# Substitutions in a minibinder against a Paraburkholderia acyl carrier protein

The target is acyl carrier protein/NADH dehydrogenase (ubiquinone) 1 alpha/beta subcomplex 1 from Paraburkholderia caballeronis.

Target sequence: MDAQSQPAPPLPQTVFDIVAMVLRCDAASLSSTTHLFNDLHVDSLNALEILIELEDAFAIEIGTDDAKKMQTLADVVALVTRMRAQPAQ

Starting binder sequence: SKRRIKKQLLRELRQNPAFENELIAVLAAAGELPEVERLAGGDPDFRRFLIYAKGIDILASRIAARLEAQN

The predicted pose of the binder on its target:
């Protein structure tokens, strides 16, 4: 059971770590309900840096239609998860 | 690569805030400003984020396509 566990994807933790790195805050203080703009007061440049770092870390492209849904950290995790799971046609 | 080009454009925006005007001009020429206004919903900070993100995405795509065409 434990020996055959696939490595847990660290996706939610990686997202939190990237956000904390850009904002210079403690990742342990973040939760799925933390709001990027209302709680963390992310400015436009830091928000863009978070977006670009997520794209780089996960090898994805985040469209601007999808970016508008990035209100909470749960929204960010869901977006990255969806973008990574979509196969090329 | 487009990701490398986007990182370069981010550095330019950090170094030269007037680069925002170029991004606005790019969005206007592409007809994207009305969509930016709809998505922003009157939030000026989110509007600025959208200008940056959409503008850089368009420029990076154009630069990447040009570089590929040189091959």
């Amino acid at each position: 059971m434990d020996a055959q566990s696939q490595p847990a994807p660290p996706l939610p933790q990686t997202v939190f770590d990237i956000v904390a790195m850009v904002l210079r805050c403690d990742a342990a203080s973040l939760s799925s309900t933390t709001h990027l703009f209302n709680d963390l007061h992310v400015d436009s440049l830091n928000a863009l840096e978070i977006l670009i770092e997520l794209e780089d870390a996960f090898a994805i492209e985040i469209g601007t239609d999808d970016a508008k849904k990035m209100q909470t950290l749960a929204d960010v995790v869901a977006l990255v998860t969806r973008m990574r799971a979509q196969p090329a046609q | 690569s487009k990701r490398r080009i986007k990182k370069q454009l981010l550095r330019e925006l950090r170094q030269n805030p007037a680069f925002e005007n170029e991004l606005i001009a790019v969005l206007a020429a592409a007809g994207e400003l009305p969509e930016v206004e709809r998505l922003a919903g009157g939030d000026p900070d989110f509007r600025r984020f959208l200008i940056y993100a959409k503008g850089i995405d368009i420029l990076a795509s154009r630069i990447a396509a040009r570089l590929e065409a040189q091959n």

All structures and binding effects here are computed rather than measured, and may be mistaken.

## K54Y

Lys54, on binder helix 4, lies against target Thr64 and hydrogen-bonds to it. Applied to the starting binder, K54Y yields about the same predicted affinity. Tyrosine loses the hydrogen bond but keeps the packing, suggesting that the bond adds little. The parent sequence stays as it is.

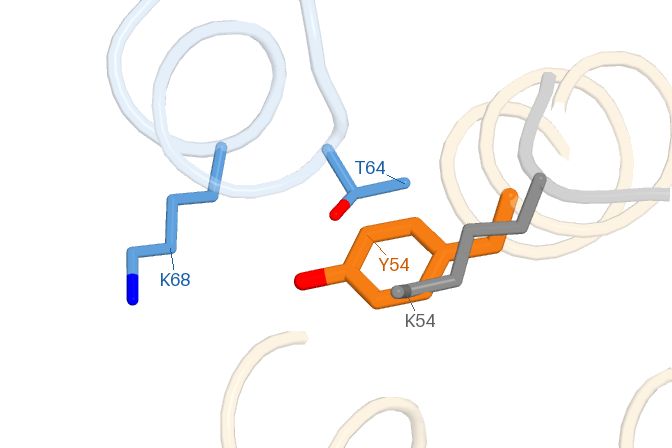
K54Y near target Thr64 and Lys68, with the old side chain gray, the new one orange and target residues blue. The close-ups each come from a single predicted structure, whose polar contacts are dashed; the text follows the consensus of the predictions, so the two can differ.

## K7E and R48T

Binder Lys7, on helix 1, touches target Ile52 and forms a salt bridge with Asp56, while binder Arg48, on helix 4, rests on target Ser44. With both substitutions, the complex is expected to form less readily, and neither is kept. Thr48 still meets Ser44, but Glu7 puts a negative charge beside Asp56. That repulsion is the likelier cause, though the effects are not separated.

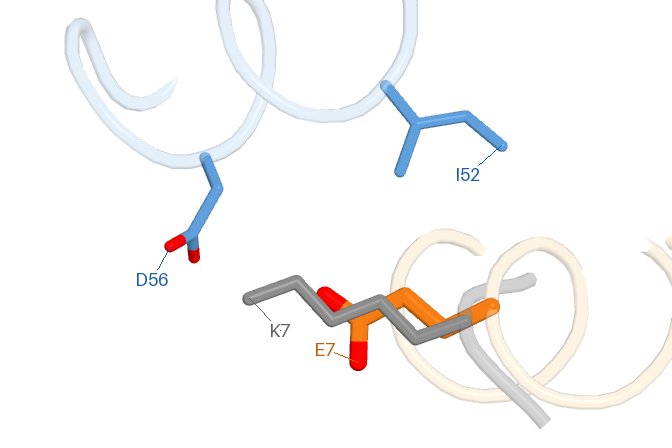
K7E beside target Ile52 and Asp56.

## E35K and D45I

Glu35, on binder helix 3, sits near the similarly charged target Asp65. Binder Asp45, on helix 4, makes a backbone hydrogen bond to target Ser44. For this variant, predicted binding improves. Lys35 pairs with Asp65, and Ile45 keeps the backbone bond while adding contact with target Phe37 and Asp43. Charge matching, nonpolar packing or both could be responsible. This variant becomes the parent sequence.

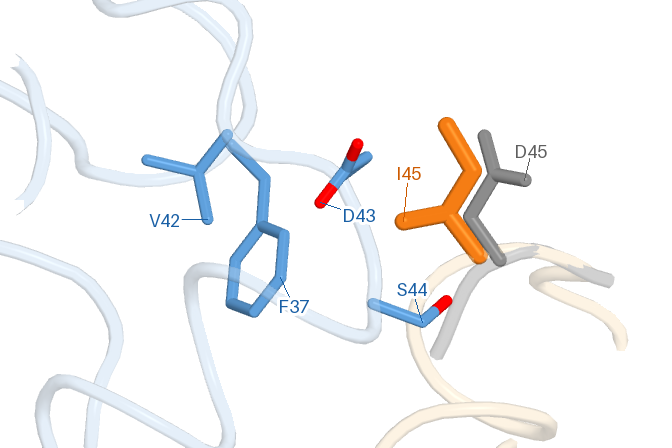
D45I with target Phe37, Val42, Asp43 and Ser44.

## K35E and D57K

Binder Lys35 pairs with target Asp65, whereas Asp57, on binder helix 4, lies near another acid, target Glu61. Introduced into the parent sequence, K35E and D57K produce no net change in modelled binding. Lys57 gains a salt bridge to Glu61 as Glu35 again faces Asp65. The effects may cancel, or both may be small. Neither substitution is retained.

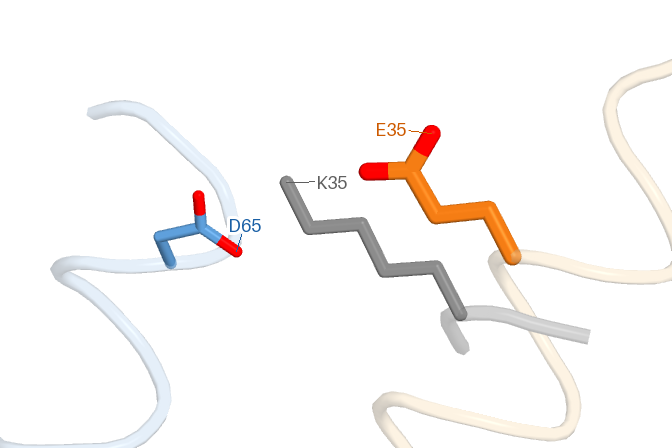
K35E beside target Asp65.

## K54A

Binder Lys54 now only grazes target Thr64. K54A yields a binder predicted to be tighter, and is carried forward. Alanine settles against Thr64, and binder Leu50 gains contact with target Ala67. Since bulky tyrosine makes no difference in the starting binder, the benefit plausibly comes from a small side chain allowing a closer fit.

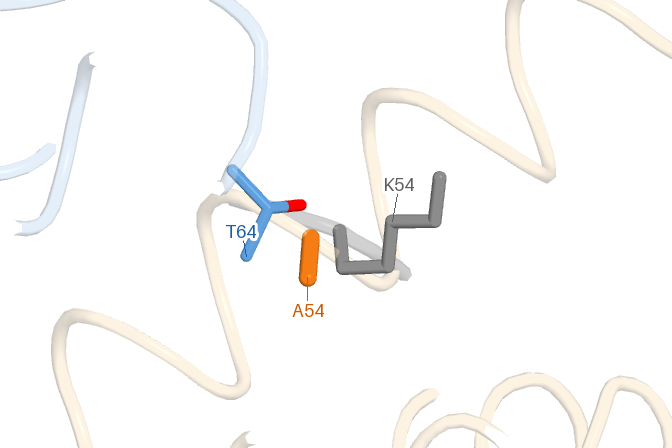
K54A beside target Thr64.

## F49H

Phe49, on binder helix 4, sits among target Phe37, Ser44, Ala47, Leu48, Leu51, Ala67 and Met70. If the binder undergoes F49H, the complex is expected to form far less readily. Histidine hydrogen-bonds to Ser44 and touches target Phe37 and Asp43 but leaves the rest of the pocket, and binder Ile45 loses its backbone bond. A polar ring seems poorly suited to this largely hydrophobic site, and Phe49 stays.

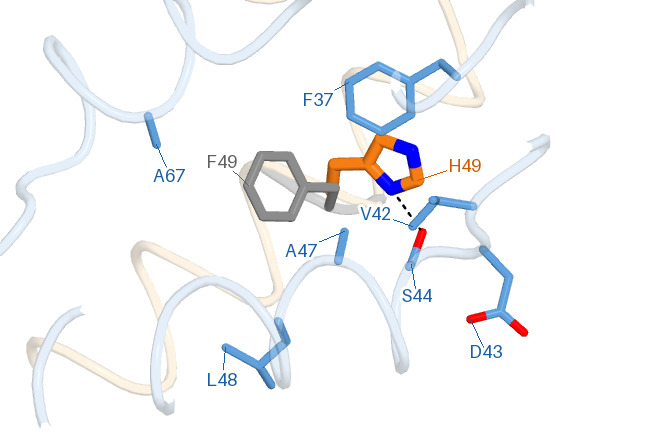
F49H among target residues including Phe37, Asp43, Ser44 and Leu48.

## I56K

Ile56, on binder helix 4, leans on target Leu48. For the I56K variant, predicted binding deteriorates, so isoleucine remains. Lysine reaches target Leu51, pairs with Glu55 and hydrogen-bonds to the Ile62 backbone. However, it leaves Leu48, and binder Lys7 loses packing against target Ile52 and Asp56. The new polar bonds, which compete with water, apparently fail to repay those losses.

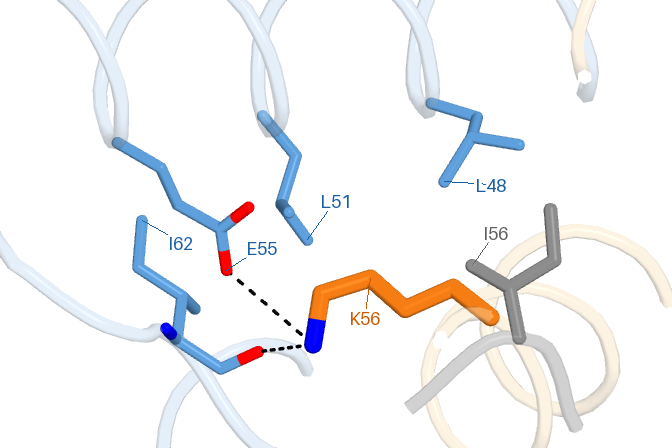
I56K with target Leu48, Leu51, Glu55 and Ile62.

## F49M

Binder Phe49 fills the pocket that includes target Leu48, Leu51 and Ala67. In the parent sequence, F49M produces a loss in computed binding and is dropped. Methionine touches only target Ser44 and Ala47. The loss is milder than with histidine, suggesting that hydrophobicity helps but that the pocket also favors the phenyl ring's shape.

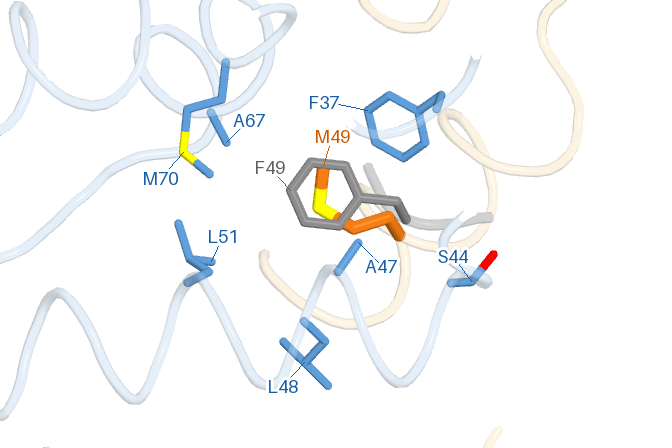
F49M among target residues including Ser44, Ala47, Leu51 and Met70.

## F46M

Phe46, on binder helix 4, contacts target Phe37 and Lys68. Applying F46M yields tighter predicted binding, and the substitution joins the parent sequence. Methionine touches the same residues, so the contacts do not explain the gain. Its flexible chain may simply fit more easily.

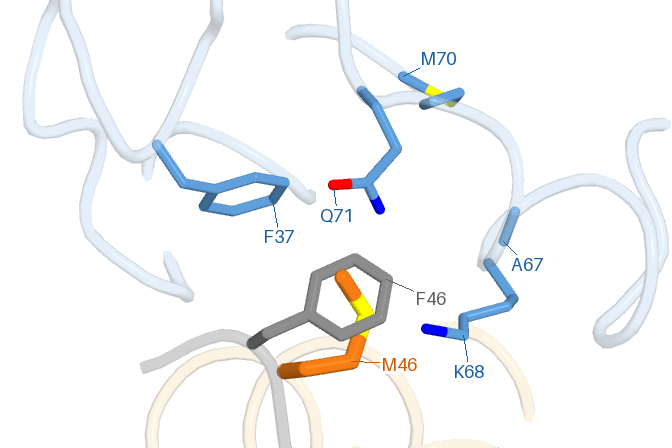
F46M with target Phe37, Ala67, Lys68, Met70 and Gln71.

## L39N and I56G

Leu39, on binder helix 3, touches target Thr64, and binder Ile56 touches target Leu48. If both are replaced, the complex is predicted to form much less readily. Neither Asn39 nor Gly56 holds a lasting contact with the target, and glycine may also destabilize helix 4. Their shares of the loss are unknown, and the variant is set aside.

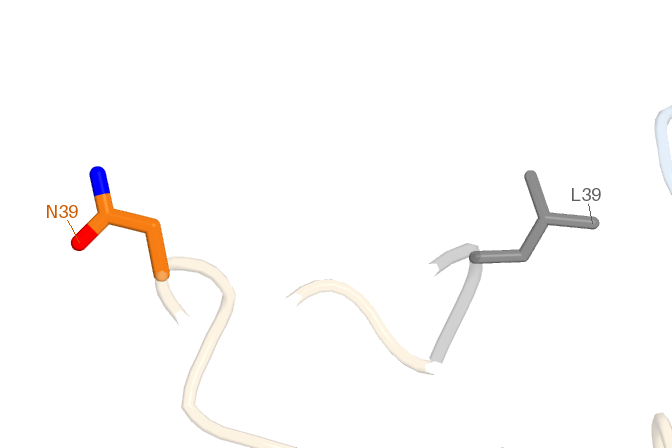
L39N with the old binder overlaid on the new pose and no target residue near enough to draw.

## I56V

The target contact of binder Ile56 is still Leu48. For the I56V variant, modelled binding persists essentially unchanged. Valine only brushes Leu48, so close packing there seems dispensable. Given the lysine result, nonpolar character may matter more than reach. The parent sequence keeps isoleucine.

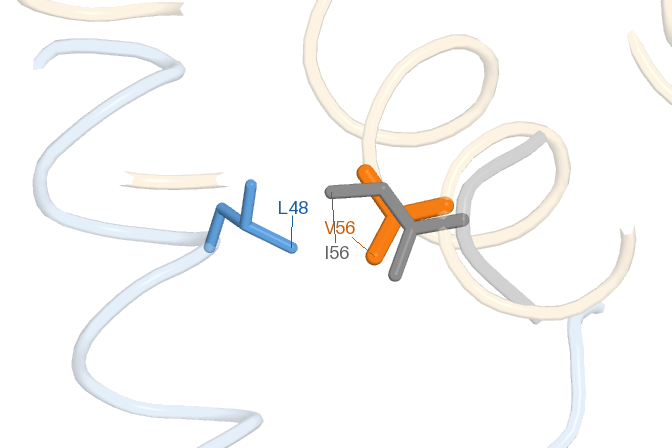
I56V beside target Leu48.

## R48L and L50F

On binder helix 4, Arg48 meets target Ser44, and Leu50 lies against target Ala67 and Lys68. Together, R48L and L50F produce a loss in predicted binding, and neither is adopted. The new leucine still meets Ser44. Phe50 trades Ala67 for target Thr64, while binder Met46 loses contact with Lys68. Crowding by the larger ring is plausible, although L50F is not tested alone.

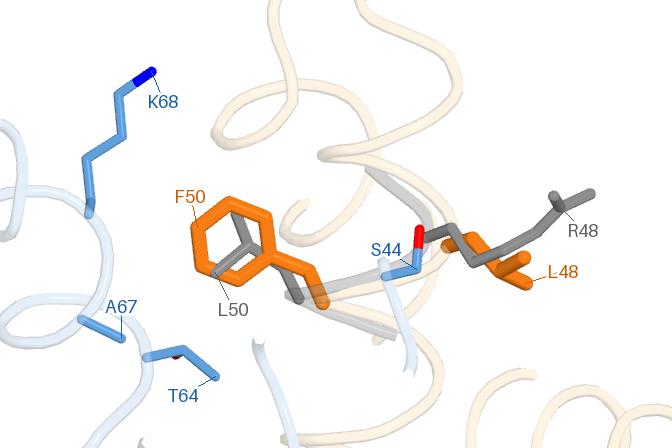
L50F and R48L with target Ser44, Thr64, Ala67 and Lys68.

## R48E

Binder Arg48 rests on target Ser44 and has no salt bridge across the interface. R48E yields a binder predicted to match the parent sequence, which is retained. Glutamate keeps the contact and adds a hydrogen bond to Ser44. Charge seems to matter little at this position, even against an acidic target.

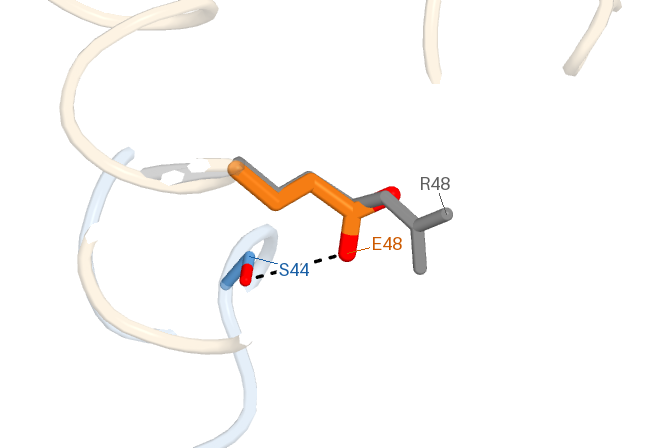
R48E beside target Ser44.

## R48K

Binder Arg48, next to target Ser44, is now exchanged for the other strongly basic residue. With R48K, the complex is expected to form about as readily. Lysine makes the same contact, again pointing to a tolerant position. Arginine stays.

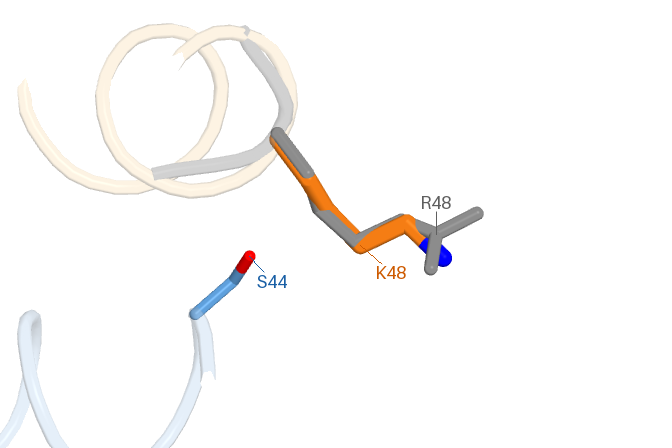
R48K beside target Ser44.

## K7R

Binder Lys7 now touches target Ile52 and forms salt bridges with target Glu53 and Asp56. For the K7R variant, predicted binding holds steady, and lysine is kept. Arginine retains only the interaction with Asp56, suggesting that a positive charge near that acid is the main requirement.

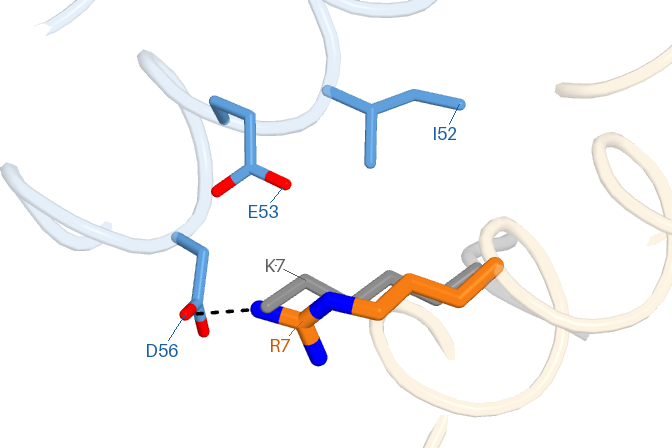
K7R with target Ile52, Glu53 and Asp56.

## F49Q

In the current parent sequence, Phe49 contacts target Ser44, Ala47, Leu48, Leu51 and Ala67. Introducing F49Q produces a large loss in computed binding, and the variant is dropped. Glutamine touches only target Phe37 and Ala47. Binder Ile45 also loses its backbone bond, and binder Met46 separates from Phe37. As with histidine, a polar group here appears to unsettle neighboring contacts too.

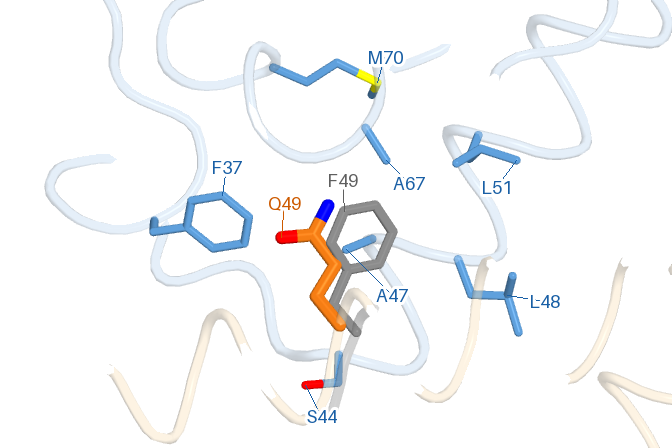
F49Q among target residues including Phe37, Ala47, Leu48 and Leu51.

## The resulting design and the target's preferences

The best design carries E35K, D45I, F46M and K54A. It is predicted to bind far better than the start, and its interface is modelled with confidence.

Final binder sequence: SKRRIKKQLLRELRQNPAFENELIAVLAAAGELPKVERLAGGDPIMRRFLIYAAGIDILASRIAARLEAQN

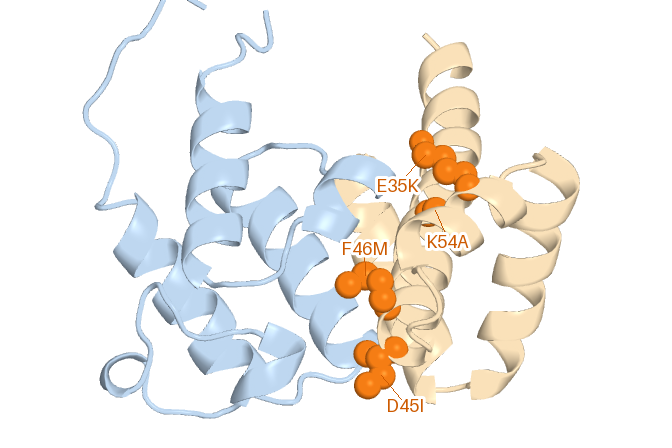
The final complex, with the target pale blue, the binder pale orange and side chains that differ from the start as orange spheres.

The predictions favor a nonpolar face on binder helix 4, centered on Phe49 in the pocket lined by target Ala47, Leu48, Leu51 and Ala67. Around it, they prefer methionine over phenylalanine at binder position 46, a small alanine at 54, and isoleucine or valine at 56. Binder Leu39, Ile45 and Leu50 extend the packing, though each is varied only alongside another substitution. Binder position 48 accepts arginine, lysine or glutamate.

Beside this patch, the favored design meets target acids with positive charges. Lysine or arginine suits binder position 7, facing target Asp56, and binder Lys35 pairs with target Asp65, although its separate contribution is unknown. Binder Lys2, Lys6 and Arg14, which are never varied, pair with target Glu61, Glu55 and Glu49, respectively.

The predictions argue most clearly against replacing binder Phe49, especially with a polar residue, and against lysine at 56 despite its new salt bridge. With less certainty, because the substitutions come in pairs, they also disfavor an acid at 7, a bulky ring at 50, and stripping the nonpolar side chains from 39 and 56.